Researcher: The target is the ECF subfamily sigma-24 subunit of RNA polymerase from Chlorobium.

Target sequence: MTAKKREPMDLLDEIYSLGFWMTGSLKKTNELVYRTYQKLDSSASEIRVIKTFRDVYYDLFSLDDVTCREKASCFPDENLLVLLRQQETDRKMSVLFSEICGLKHRAISMIIGKPLDTVRLMLSSGRKSIADGLLVILTWIEPSLII

Starting minibinder: SNPFDLLKDKKAIEAFREMVERVEEIEPDPSSPRYLEVLKKVAADVLRRRGLDASEVRRRLQELIDYLRSQ

Predicted structure:
């Protein structure tokens, strides 16, 4: 009996898709994917790969100011703003983890560290955020002229 | 039948990746007044070369947007 288990590299296309839709940038996606896979060995589970992707994303993109990070607690209001940005990011990630990677709500709950009821609310708000981003992409592509 | 299939479609993903890459080479400043016109020209060329119909890609994008907003 063989369960279909995917090796970490079998997720590469999905991880690239996650990176592209989270950052909108090929440069940022390449860095994110490279660093994600640097932290994995061949035995990593699918959940471990995706959690590592999230950890690397926050490491690279959630802190804009190295000075604040080095000063442990630069300013209380800045720390609150960082926390608020994390919540918005996780809303988008939860939708993409579900729809691109096929993760069930419980796996998303484990990766993000939030209760299942919170994940359900995050999925609802995250769908709205993704729709807004797709409207921008729609403006890139003009309809064909057929005359 | 899942509208999210667009975001997993390897041909579509590779097309979007190329669009971003080429625009960054030509017009790296997104605040430039010509940025959107460059992007539209690049997008049309990338879709044509990759055999993707622009109207079909737009339709799939709109379908996904409508799906997300109905939730």

Modeller: Every structure, gain, loss and tie discussed here is computed rather than measured.

Researcher: Does L39G strengthen binding to the target?

Modeller: No, predicted binding stays about the same, so the starting design stays. Leu39, in binder helix 3, rests against target Trp140, which glycine hardly reaches. Binder Val23 and Tyr35 now meet that ring and may compensate.

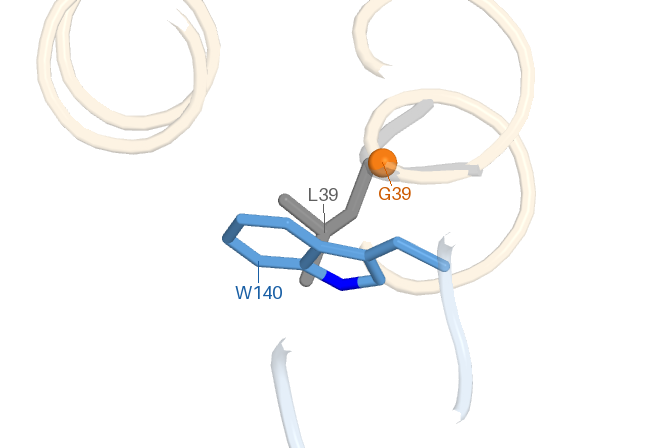
L39G beside target Trp140, with the old binder laid onto the new pose, the old side chain gray, the new orange and the target blue. These views use one predicted model apiece and draw its polar contacts as dashes; the discussion ignores those that don't recur across predictions.

Researcher: A43F+Q62F+Q71T: good idea or bad idea?

Modeller: Good idea; predicted affinity rises, making this the best design so far. Phe43 in binder helix 3 offers target Trp140 a ring in place of a methyl, and Phe62 in helix 4 covers target Leu138, which glutamine only grazed. The binder's last residue largely lets go of target Arg127. Extra hydrophobic contact may explain the gain, but no edit is isolated.

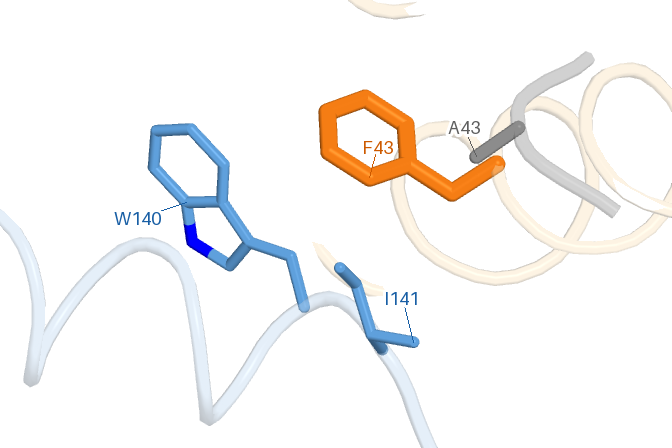
A43F with target Trp140 and Ile141.

Researcher: Were the binder to carry F4M+L7W+R69M, how would it fare?

Modeller: Likely far worse, so the edits are dropped. In binder helix 1, Met4 keeps target Glu99 but loses Val95, Leu96 and Ile100. Binder Trp7 reaches target Ile130 but loses the backbone hydrogen bond to Trp21, while binder Met69 adds target Lys128. The bulky tryptophan may unseat helix 1.

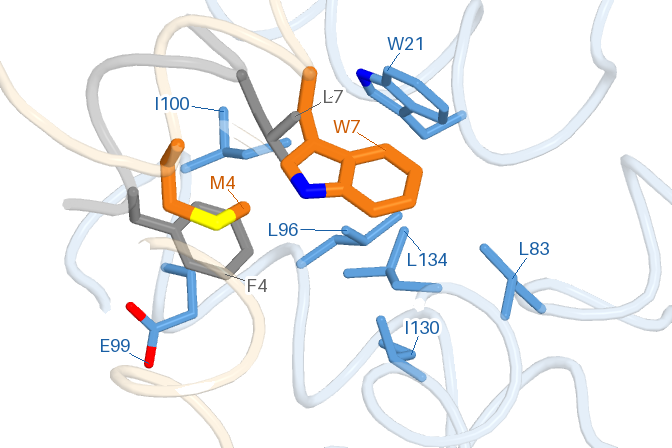
L7W and F4M with target Trp21, Glu99, Ile100 and Ile130.

Researcher: How does F4A+V20I+T71Q look for binding?

Modeller: Promising: modelled binding improves, and this becomes the best design so far. Ile20 in binder helix 2 fits against target Phe20 and Gly24, where valine only brushed Gly24. Binder Gln71 regains target Arg127. Binder Ala4 touches only target Glu99, so the phenylalanine's wider contacts seem dispensable in this combination.

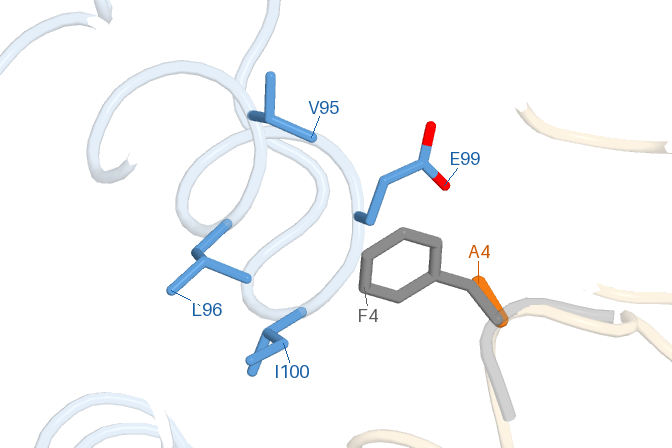
F4A with target Val95, Leu96, Glu99 and Ile100.

Researcher: Which way does I13R+R17K+L68F shift affinity?

Modeller: Downward; affinity likely drops, and nothing is kept. Ile13 in binder helix 2 lies against target Ser17, Phe20 and Trp21; arginine hydrogen-bonds to Ser17 but leaves Trp21. Binder Lys17 keeps the same partners, while Phe68 in helix 4 trades target Ala131 for Val95, Glu99 and Leu134. A charge among aromatic rings or crowding by the new phenylalanine could be responsible.

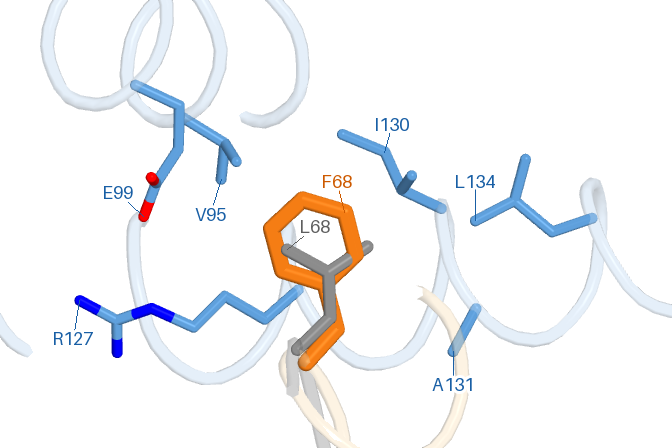
L68F with target Val95, Glu99, Arg127, Ile130, Ala131 and Leu134.

Researcher: Verdict on A4N+I13F+L64V?

Modeller: Strongly detrimental in the prediction, so the edits are discarded. Binder Asn4 scarcely reaches target Glu99, binder Phe13 loses target Ser17 and Trp21, and binder Leu7 slips off target Ile100. Binder Val64 still meets target Leu134. The fit seems to loosen in several places, with no single edit clearly to blame.

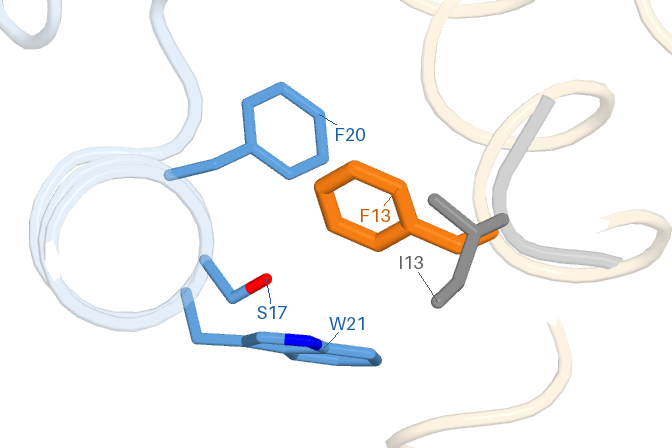
I13F with target Ser17, Phe20 and Trp21, the old binder laid onto the new pose.

Researcher: Does I13P+K40E+L68F strengthen binding?

Modeller: No, predicted binding gets much weaker, and the best design so far stands. Binder Pro13 retains only target Trp21 and may disturb helix 2. Reversing the charge of binder Lys40 removes its salt bridge to target Glu142, leaving a contact with Pro143. Binder Phe68 again spreads toward target Val95 and Glu99. Any of these could contribute.

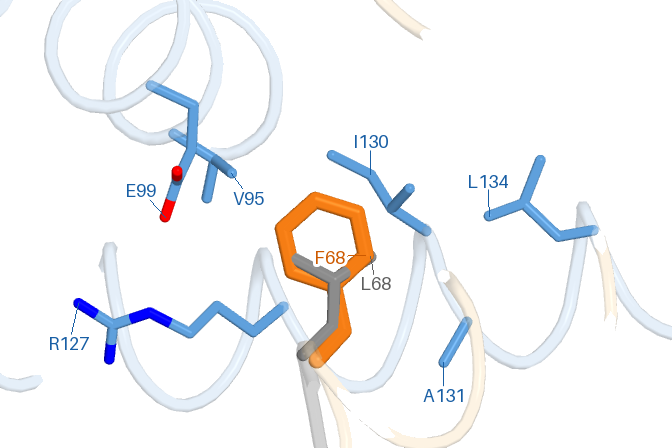
L68F with target Val95, Glu99, Arg127, Ile130, Ala131 and Leu134.

Researcher: Is K10P+L39G+F43A a good idea or a bad one?

Modeller: Neither, really. Computed binding holds steady, and the edits are left behind. Binder Pro10 loses the salt bridge to target Asp13. Binder Gly39 and Ala43 give the target less cover at Trp140 and Ile141, respectively. New contacts from binder Met19 and Glu21 may offset this.

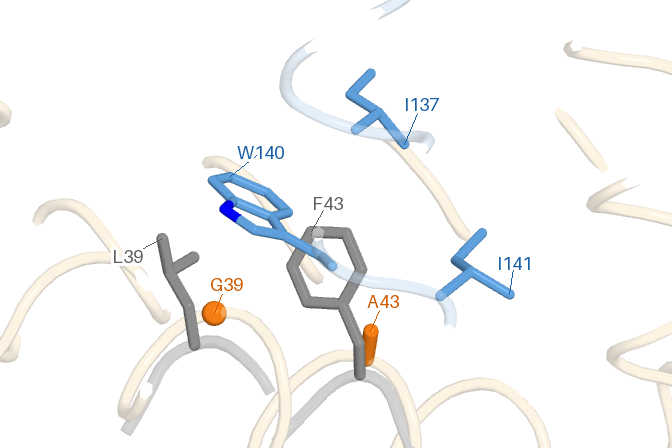
F43A and L39G with target Ile137, Trp140 and Ile141.

Researcher: How would the binder fare with F43W alone?

Modeller: Likely worse, so binder Phe43 stays. Phenylalanine touches both target Trp140 and Ile141, whereas tryptophan keeps only Ile141. The larger double ring probably fits this space poorly.

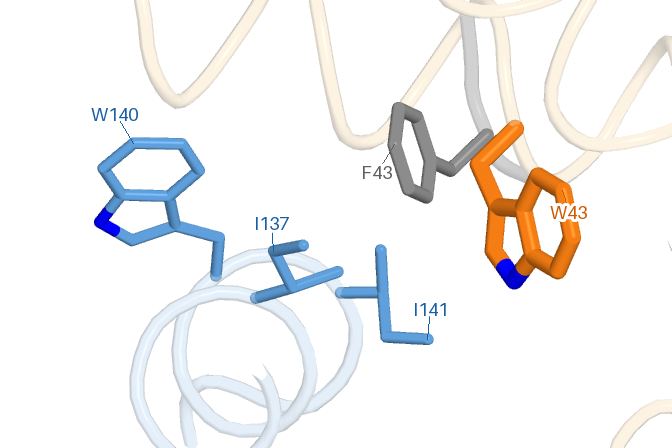
F43W with target Ile137, Trp140 and Ile141.

Researcher: How does R17A look?

Modeller: Promising: predicted binding improves, and this is now the best design so far. In binder helix 2, alanine meets target Phe20 and Leu26 just as arginine did, so the contacts don't explain the gain. Perhaps a small nonpolar group suits this greasy patch better than a long charged one.

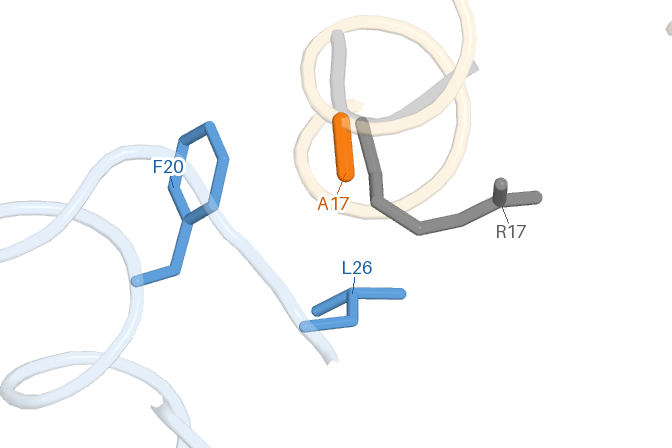
R17A with target Phe20 and Leu26.

Researcher: Predict the direction in which K40F shifts affinity.

Modeller: Neither direction; affinity is likely unchanged, and binder Lys40 stays. Phenylalanine exchanges the salt bridge to target Glu142 for contact with target Trp140, Pro143 and Ile146. Binder Arg58 takes over the bridge but gives up its hydrogen bonds to the target backbone. These changes may cancel.

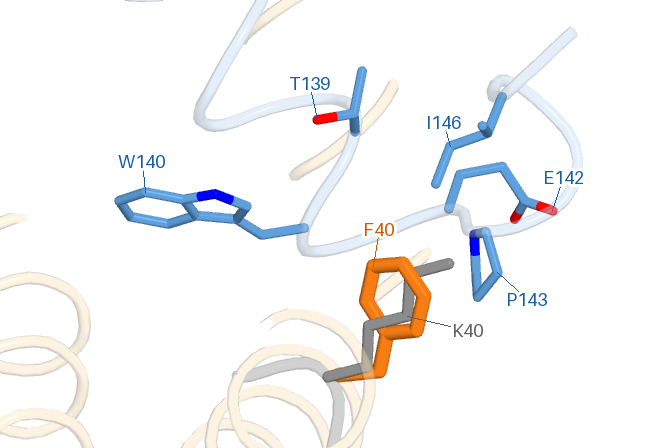
K40F with target Trp140, Glu142, Pro143 and Ile146.

Researcher: Verdict on A4L+L61Y+I65V?

Modeller: Predicted to be highly detrimental, so none carries forward. All three keep their target partners: Glu99 for binder Leu4, Leu134 and Leu138 for binder Tyr61, and Leu134 and Leu135 for binder Val65. Elsewhere, binder Phe16, Ile20 and Lys40 lose target Trp21, Phe20 and Glu142, respectively. Tyrosine's bulk and hydroxyl may sit badly among leucines and shift the binder, though its effect isn't isolated.

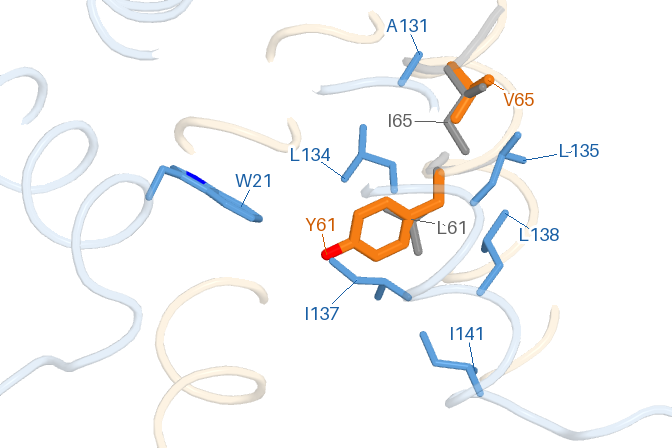
I65V and L61Y with target Leu134, Leu135 and Leu138.

Researcher: Does L39S+F43Y+R69E strengthen binding?

Modeller: No, expected binding stays about the same, and the edits aren't adopted. Binder Ser39 still touches target Trp140, and binder Tyr43 adds target Ile137. Binder Glu69 replaces a salt bridge to target Asp132 with a like charge nearby. Added nonpolar contacts may balance that repulsion.

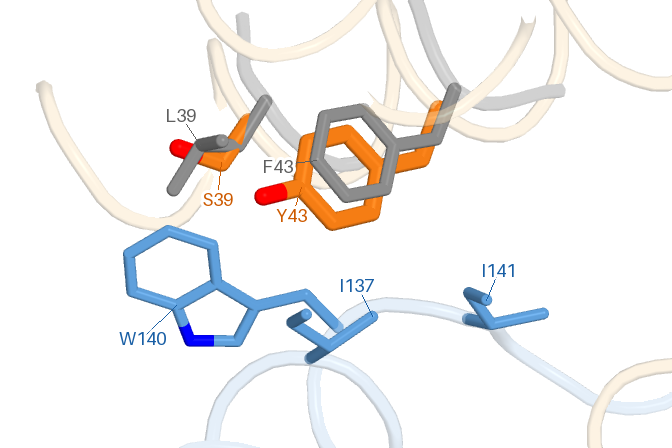
F43Y and L39S with target Ile137, Trp140 and Ile141.

Researcher: R58L+I65W+Y67H: good idea or bad?

Modeller: Neither; modelled binding holds steady, and the best design so far remains. In binder helix 4, Leu58 cannot make arginine's hydrogen bonds to the backbone of target Leu138 and Ile141. Binder Trp65 adds target Ala131, perhaps making up some of the loss, and binder His67 preserves the hydrogen bond to target Glu99.

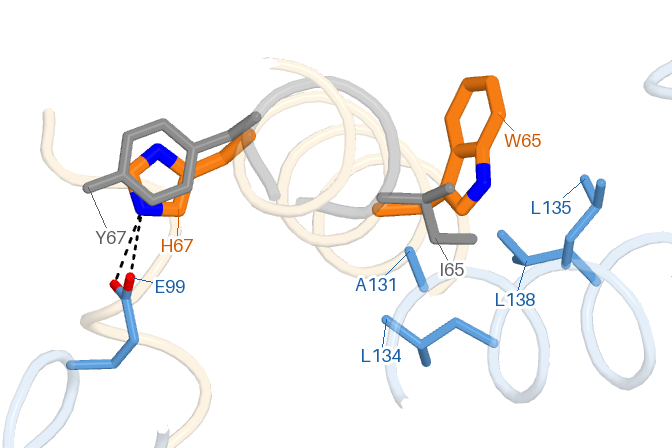
I65W and Y67H with target Glu99, Ala131, Leu134 and Leu135.

Researcher: Were the best design so far to carry L39G, how would it fare?

Modeller: Likely on par, so binder Leu39 stays. Glycine again nearly loses touch with target Trp140, which suggests the leucine's contact adds little.

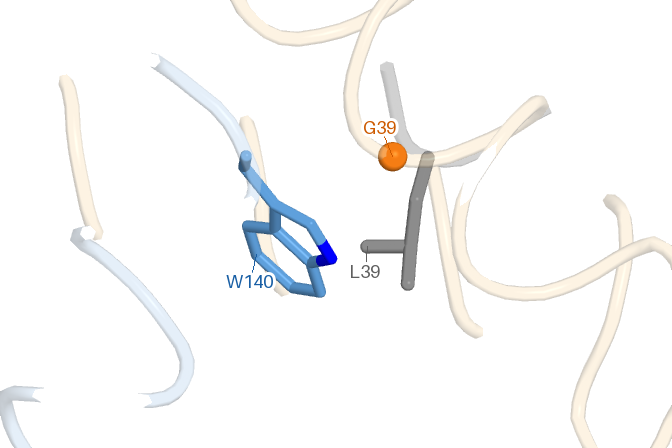
L39G with target Trp140.

Researcher: How does F62Q look for binding?

Modeller: Unremarkable, with predicted binding unchanged, and binder Phe62 is retained. Glutamine also lies against target Leu138, so a ring seems unnecessary here.

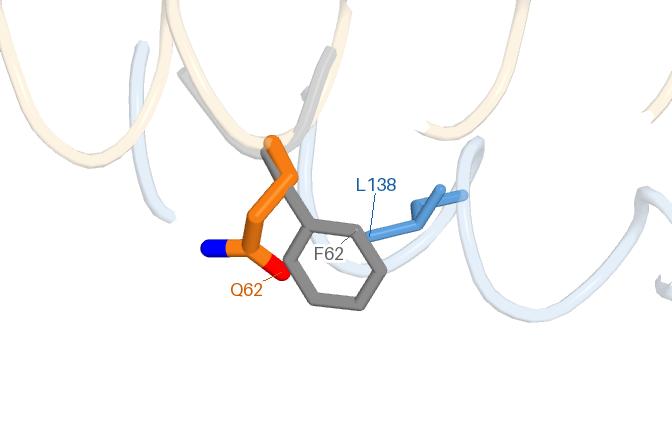
F62Q with target Leu138.

Researcher: Which design is best overall?

Modeller: The one carrying F4A+R17A+V20I+A43F+Q62F. It is predicted to bind far better than the start, with a confidently modelled interface.

Its sequence: SNPADLLKDKKAIEAFAEMIERVEEIEPDPSSPRYLEVLKKVFADVLRRRGLDASEVRRRLFELIDYLRSQ

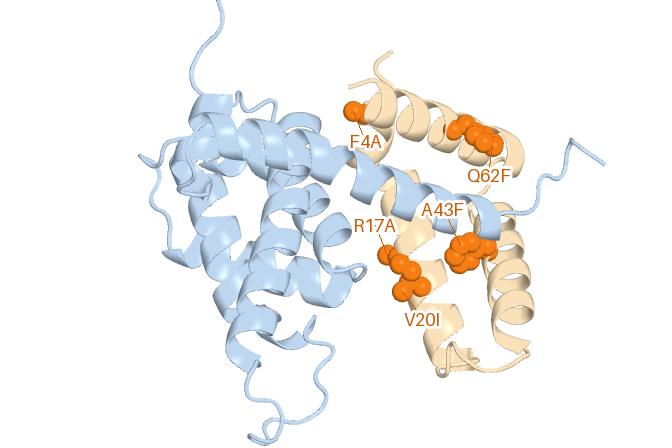
The whole final complex, with the target pale blue, the binder pale orange and side chains that differ from the start as orange spheres.

Researcher: What does this target want from a binder?

Modeller: The predictions favor nonpolar side chains sized to fit three patches. Around target Phe20, Trp21 and Leu26, they favor binder Leu7, Ile13, Phe16, Ile20 and a small Ala17, the only gain traced to a single edit. At target Trp140 and Ile141, binder Phe43 beats tryptophan, though alanine and tyrosine are tolerated in combinations. Along the target helix from Arg127 to Leu138, they favor aliphatic binder Leu61, Leu64, Ile65 and Leu68.

Binder positions 39 and 62 look permissive. The polar contacts of binder Lys10, Lys40, Arg58 and Arg69 can each be lost without a predicted cost when other contacts appear. Beyond Trp43 and Arg17 in the binder, the predictions argue for caution with Trp7, Tyr61, Phe68 and replacing Ile13, although those edits appear only alongside others.